Minibinder design against a Chloroflexota MaoC family dehydratase

The target was a MaoC family dehydratase from Chloroflexota bacterium.

Target sequence: MPVPKVGQYAERSMMITPDHLEAFARLSGDRNPAHFDDSFARGIGFDGRIAHGAVTASLLSAVLGMDLPGPGSIFLEQRIRFTKPVYPGDRITARLAVAKVREDKPIVTLSAVVTKADGTRVAEGELVVLVREPATA

Starting binder sequence: GIEEDRREIRELQEIKAGLEPIAETLFDLVYEADQAGDEESFRAYAAMAHSVGGALNAADTRLDFVRARLERRLANQ

Folding the sequences together gives this model.
């Protein structure tokens, strides 16, 4: 795949559902009641149960691995902060944009933002990847 | 207070400034190991890059918290 250019971006959206939370619990074992019990979550300051941060982050992984830069890149660094809760029923959009490409090596810095439909940022940060030369030609 | 928050922000910024060039060097070393087919060095330098990235991320997280606290304190003056 070609080295992407500053300003290039890609994004994906998804509706967060209880099934996504259940799927992540099956994968990880994380059945914390903050993710499954509305009364518990309200008792610690949320509007109801919240999605695992990892569920939110998984959409960024899809953008990175499938769209920008896409398959075959080497992941060097992830700096992601979760800034607001995500609830089942929220539609989130994960966006990666090329912030920097090193002139001497195909090392690419991507800015990362995840937003709800109303524009509220729920995650933000930076990813760094090494883009490999295409194997075909 | 306000002055303690401002001082902590400066200190965290200095920590990040020290770590960011180290991360860049590690990216160079990962690239070089990959080009050479040196899997042992690649794994070592990639692990080190990951660890430095973690420290930078923790600093980013703390900065977000302290900046938000400072902003609230300034709004209440």
């Amino acid at each position: 795949m070609p080295v992407p250019k500053v300003g290039q971006y890609a994004e994906r959206s998804m509706m967060i559902t209880p099934d996504h939370l259940e799927a992540f619990a099956r994968l990880s074992g994380d059945r914390n009641p903050a993710h499954f019990d509305d009364s518990f979550a309200r008792g610690i300051g949320f509007d109801g149960r919240i999605a695992h941060g990892a569920v939110t982050a998984s959409l960024l992984s899809a953008v990175l691995g499938m769209d920008l830069p896409g398959p075959g890149s080497i992941f060097l660094e992830q700096r992601i902060r979760f800034t607001k809760p995500v609830y089942p029923g929220d539609r989130i959009t994960a966006r990666l944009a090329v912030a920097k490409v090193r002139e001497d090596k195909p090392i690419v810095t991507l800015s990362a933002v995840v937003t709800k439909a109303d524009g509220t940022r729920v995650a933000e940060g930076e990813l760094v990847v090494l883009v490999r030369e295409p194997a075909t030609a | 207070g306000i002055e303690e928050d401002r001082r902590e922000i400066r200190e965290l910024q200095e920590i990040k400034a020290g770590l960011e060039p180290i991360a860049e060097t590690l990216f160079d070393l990962v690239y070089e190991a990959d080009q050479a087919g040196d899997e042992e060095s690649f794994r070592a330098y990639a692990a080190m890059a990951h660890s430095v990235g973690g420290a930078l991320n923790a600093a980013d997280t703390r900065l977000d918290f302290v900046r938000a606290r400072l902003e609230r304190r300034l709004a209440n003056q």

All structures and binding effects described here were predicted by computation and have not been tested by experiment.

The first step made the swap A55K in helix 2 of the binder, and this variant was predicted to be affinity-enhancing. Neither the alanine nor the lysine held a steady contact with the target, and elsewhere the binder's D60 lost its salt bridge to target R81. Lysine is generally comfortable on the exposed face of a helix, but the contacts did not explain the gain. A55K was kept, and the variant became the parent, meaning the best design so far and the one on which the next swap was made.

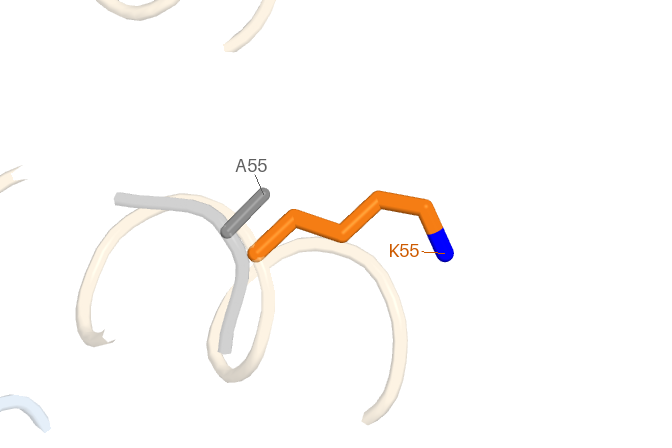
The binder's A55K swap, with the old side chain in gray and the new one in orange; target residues, blue in close-ups, are too distant to be drawn here. Throughout, dashed lines are the polar contacts of just the one model drawn; a bond that most other predictions lack is treated as absent in the text.

The A49V variant, changed in helix 2 and modelled in complex with the target, was seemingly a far weaker binder than the parent. The binder's A49 had only grazed target L76, and with valine there the binder could not be placed reliably on the target. Valine is wider than alanine close to the backbone and less suited to a helix, so crowding beside the target strand was a possible cause, though there were no dependable new contacts to confirm it. The swap was dropped.

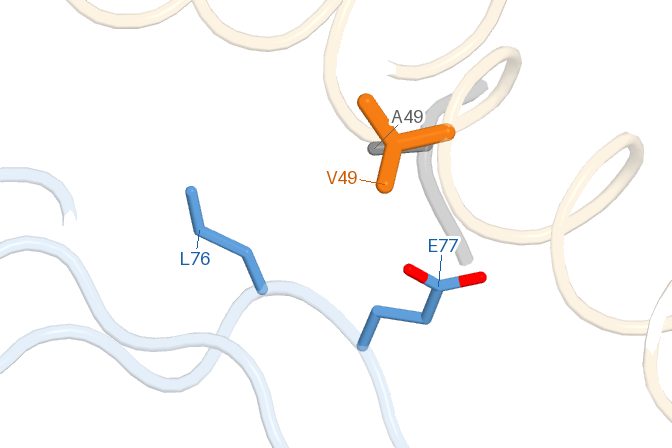
The binder's A49V swap, shown with target L76 and E77.

With A49I applied at the same position, predicted binding to the target was greatly reduced. Where alanine had brushed target L76, isoleucine rested against target E77. The binder's F27 lost its packing against both of those residues, and its E20 lost a salt bridge to target R79. New salt bridges from binder E24 to target K100 and from binder D60 to target R81 did not compensate, nor did packing between binder D34 and target L130. Taken with the valine result, this suggested that position 49 had little room for a larger, branched side chain. The parent kept A49.

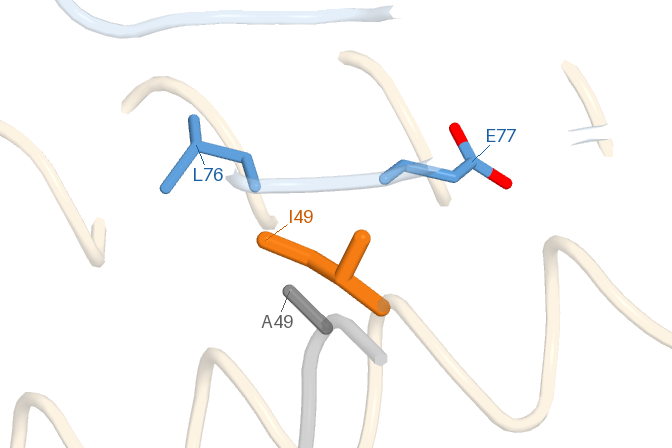
Position 49 of the binder in the A49I swap, beside target L76 and E77.

The next step moved to helix 1, where variant K16R was predicted to be roughly affinity-preserving. The binder's K16 lay near target R79, putting positive charges close together, and arginine reproduced that arrangement. Elsewhere, binder D64 stopped packing against target R81. Exchanging one basic side chain for another presumably left any repulsion as it was, and the swap was not carried forward.

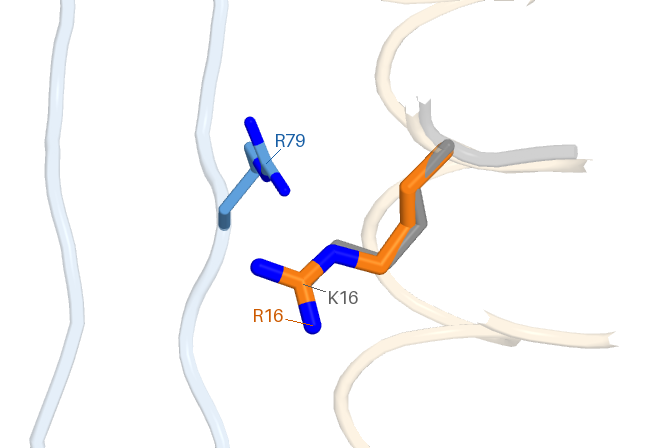
The K16R swap on the binder, with target R79.

Modelled with the target, the K16W variant appeared to bind much more weakly. Tryptophan removed the positive charge that lysine had held near target R79, but the resulting complex was too uncertain for its contacts to be read. The large, rigid indole ring may have been hard to accommodate there, although that remained a guess. The parent was unchanged.

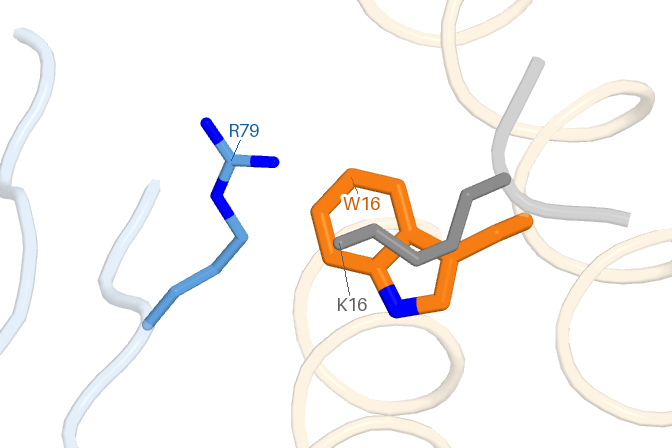
Target R79 and the binder's K16W swap.

With D60Y applied in helix 2, binding was expected to fall sharply. In the parent, binder D60 formed a salt bridge with target R79, whereas the tyrosine variant gave no trustworthy bound arrangement. A small acidic side chain is a natural partner for a strand displaying R79 and R81, as this target's did. Loss of the charge, the bulk of the ring or both could have been responsible, and D60 stayed.

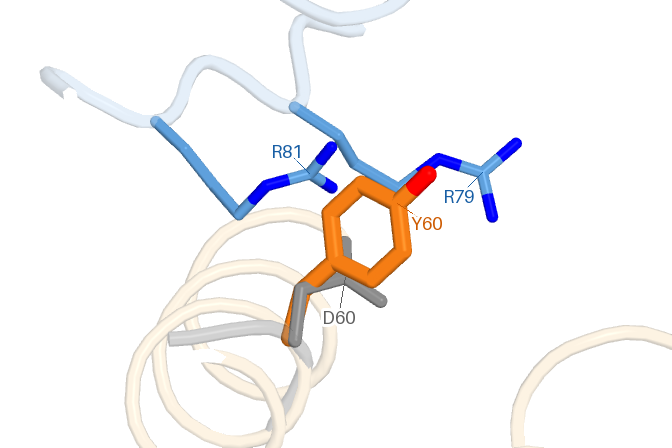
The binder's D60Y swap, drawn with target R79 and R81.

Variant K16F, back in helix 1, was computed to leave affinity about where it was. Phenylalanine made only glancing contact with target R79, in place of lysine's like-charge pairing, and binder H50 lost its hydrogen bond to the backbone of target L76. Removing the positive charge at position 16 was apparently not enough by itself to improve the design. The swap was set aside.

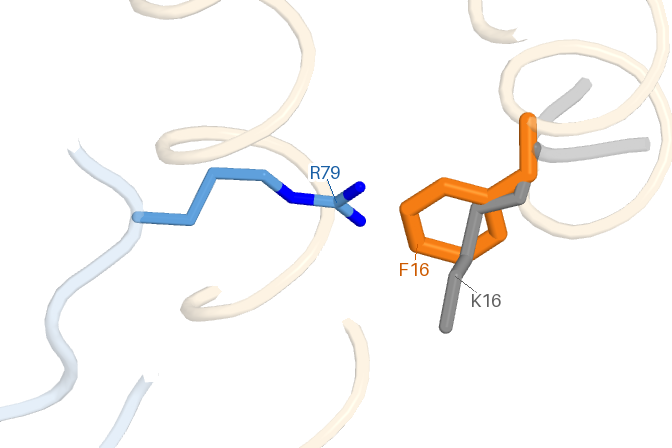
The K16F swap in the binder, next to target R79.

The Y31E variant, also in helix 1, came out of modelling as a seemingly weaker binder. The binder's Y31 had lain against K105 and P106 in a target loop and L130 on a target strand. Glutamate still reached K105 and L130 but no longer met P106. Binder E32 gained packing and a salt bridge with target K105, while binder D28 lost its own bridge to that lysine. The lysine had thus only changed acidic partners, and the likely cost was the loss of a broad ring that could cover the proline and leucine together. Y31 was retained.

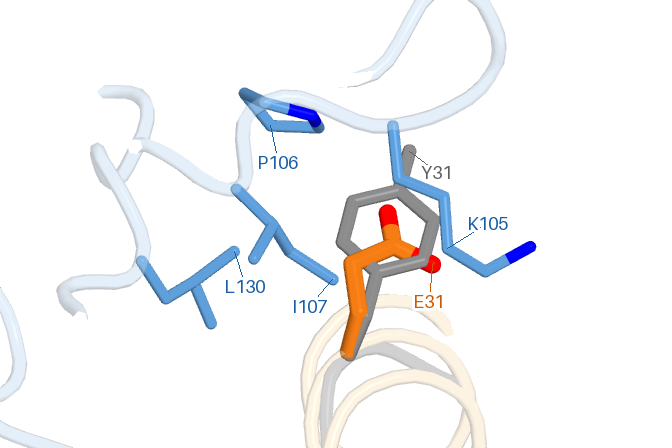
The binder's Y31E swap among target K105, P106, I107 and L130.

With D34R applied one turn further along helix 1, predicted binding was reduced. The binder's D34 had both packed against target R132 and formed a salt bridge with it. Arginine gave up those contacts and leaned on target L130, while binder D64 lost its packing against target R81. Reversing the charge probably cost an attraction that the new nonpolar contact could not replace, and the swap was discarded.

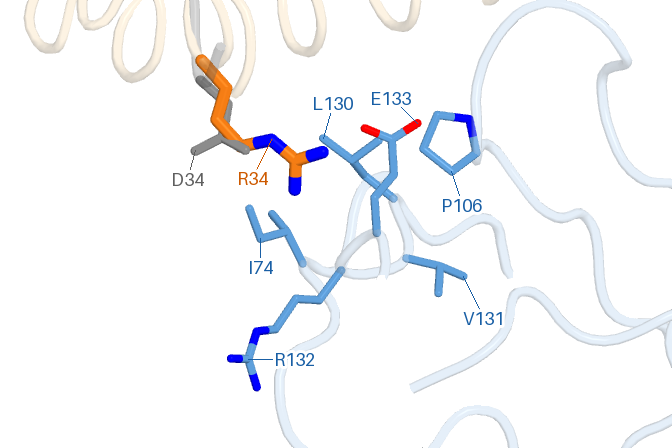
The binder's D34R swap, with target I74, P106, L130, V131, R132 and E133.

Variant Y31F was predicted to be more or less affinity-preserving. Phenylalanine covered target K105, P106 and L130 just as tyrosine had, although the hydrogen bond from binder H50 to the backbone of target L76 was lost. Set beside Y31E, this implied that the aromatic ring did the useful work at position 31 and that the hydroxyl was dispensable. With no clear gain, the parent kept its tyrosine.

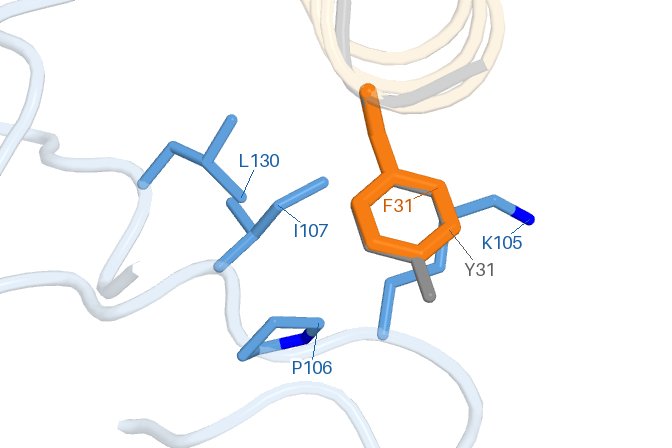
Target K105, P106, I107 and L130 around the binder's Y31F swap.

The D64E variant in helix 2, modelled in complex with the target, seemed little different as a binder. Aspartate had packed against target R81 and formed a salt bridge with it. The longer glutamate kept the bridge without the packing and sat near the like charge of target E124. Either acid could apparently serve as a partner for R81, and the swap was not adopted.

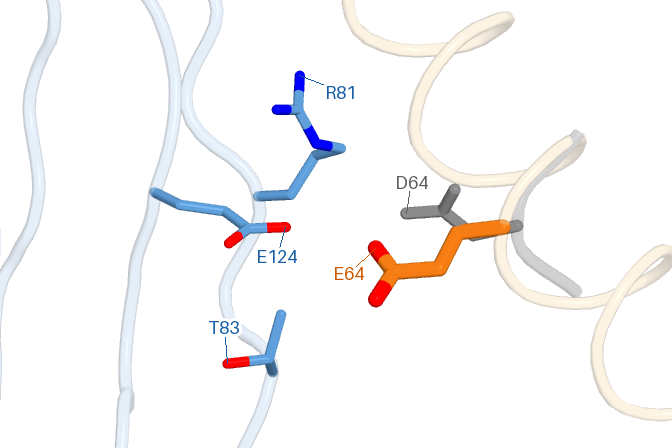
The binder's D64E swap, shown with target R81, T83 and E124.

With K16I applied, binding to the target was predicted to be enhanced. Isoleucine only skimmed target R79, and the like-charge pairing made by lysine was gone. Elsewhere, binder H50 lost its hydrogen bond to the backbone of target L76, and binder D64 lost its packing against target R81. Relief of repulsion may have helped, but it could not be the whole explanation, since phenylalanine and tryptophan had also removed the charge without benefit. Perhaps the position suited a neutral side chain more compact than an aromatic ring. K16I joined A55K in the new parent.

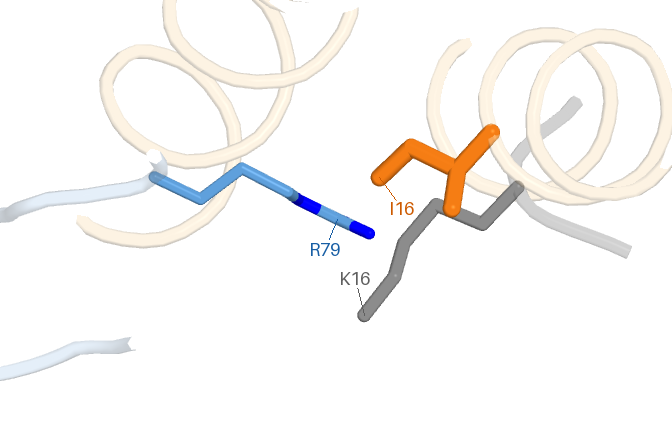
The binder's K16I swap, with target R79 alongside.

Variant N57H, in helix 2, was predicted to be strongly affinity-lowering against this parent. The binder's N57 had rested on target R79 and hydrogen-bonded to the backbone of target I80. Histidine did neither and made only slight contact with I80. Packing against target R81 also passed from binder D60 to binder D64. Hydrogen bonds to a strand's backbone depend closely on distance and angle, and the imidazole ring probably could not match the geometry of the asparagine amide. N57 remained in place.

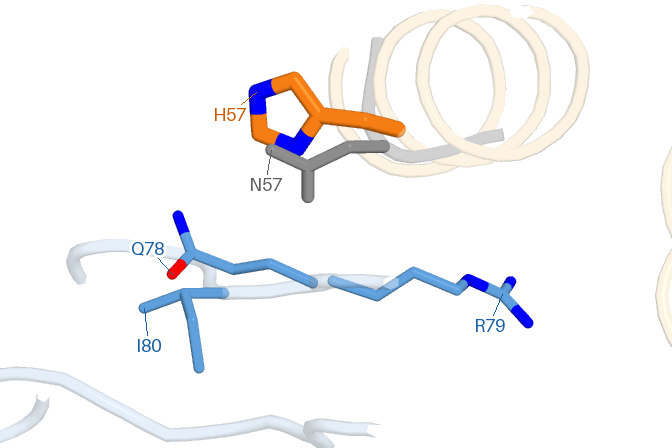
The binder's N57H swap beside target Q78, R79 and I80.

In its modelled complex, the helix 1 variant V30I looked like a weaker binder. Isoleucine sat against target L76 as valine had, but binder H50 lost both its packing against that leucine and its hydrogen bond to the backbone of target F75. The added carbon may have disturbed the way the binder's helices shared L76, so that even a conservative swap carried a cost on the other helix. The parent kept V30.

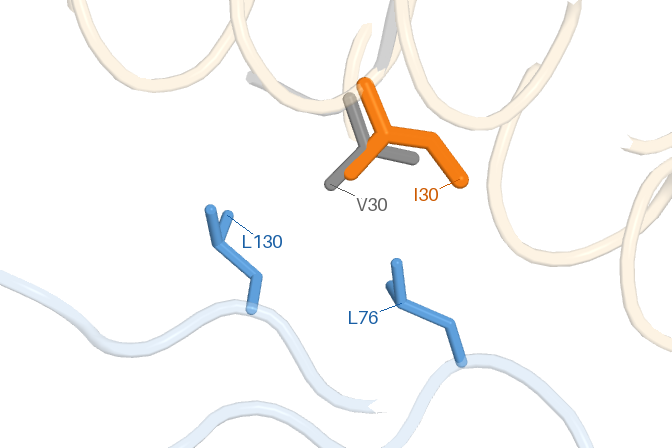
The V30I swap on the binder, with target L76 and L130.

With A46L applied in helix 2, binding was expected to strengthen. The binder's A46 had made no lasting contact with the target, whereas leucine reached target I74, a strand residue that binder F42 also touched. No other contacts were lost. The longer nonpolar side chain plausibly buried more of this hydrophobic spot without displacing its neighbours. A46L was carried into the parent with K16I and A55K.

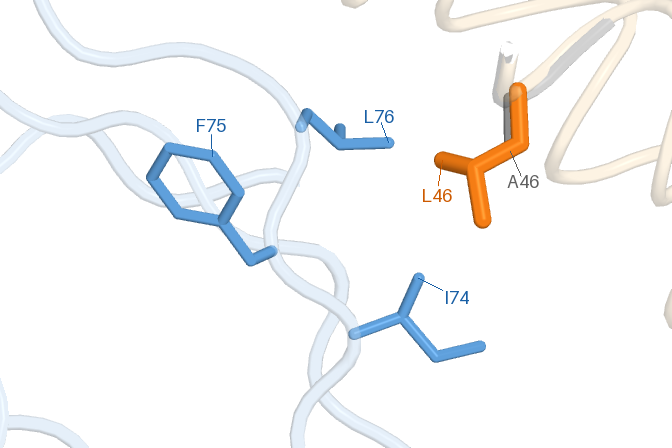
The binder's A46L swap, drawn with target I74, F75 and L76.

Variant D60N was computed to lower affinity by a large margin. In the parent, binder D60 formed a salt bridge with target R79 and lay against target R81, while asparagine merely packed against R79. Binder L56 also came away from target R79, and binder N57 lost its hydrogen bond to the backbone of target I80. Asparagine is nearly the size of aspartate but neutral, so this step pointed more directly than D60Y to a need for the negative charge, which may also have steadied the nearby contacts. The swap was rejected.

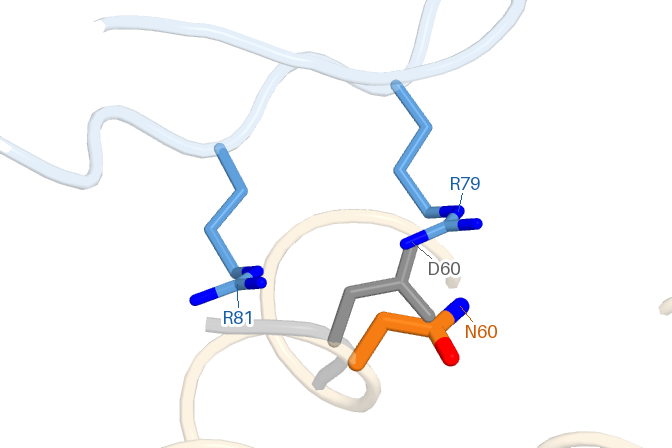
Target R79 and R81 with the binder's D60N swap.

The best design overall carried K16I, A46L and A55K. It was predicted to bind far better than the starting design, and its interface was modelled with confidence.

Final binder sequence: GIEEDRREIRELQEIIAGLEPIAETLFDLVYEADQAGDEESFRAYLAMAHSVGGKLNAADTRLDFVRARLERRLANQ

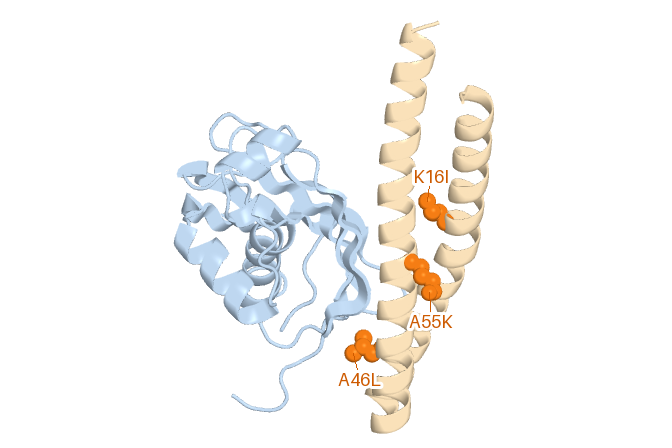
The whole final complex, with the target in pale blue, the binder in pale orange and the side chains changed by K16I, A46L and A55K as orange spheres.

For this target, the predictions favored a binder that covered the nonpolar residues of the strands and met the surrounding basic residues with acids. On helix 1, binder F27 lay against target L76, E77, I107 and V128, and binder V30 also met L76. An aromatic ring at binder position 31, either tyrosine or phenylalanine, covered target K105, P106 and L130. On helix 2, binder F42 and L46 shared target I74, and binder L56 rested on target R79. The binder's H50 and N57 supplied hydrogen bonds to the target backbone at F75 and I80, respectively.

Among the charged positions, the predictions most clearly favored aspartate at binder position 60, facing target R79. They also preferred aspartate to arginine at 34, facing target R132, and accepted either acid at 64, facing target R81. Binder E20 paired with target R79, E24 with target R102, and D28 with target R102 and K105, though these acids were never swapped. Isoleucine was the best residue tried at binder position 16, and lysine was preferred to alanine at 55 for no evident structural reason. The changes to avoid in the binder, by these predictions, were removing the charge at 60 or reversing it at 34, exchanging the ring at 31 for an acid, replacing N57 with histidine, putting tryptophan at 16, and placing larger branched side chains at 30 or 49, next to target L76.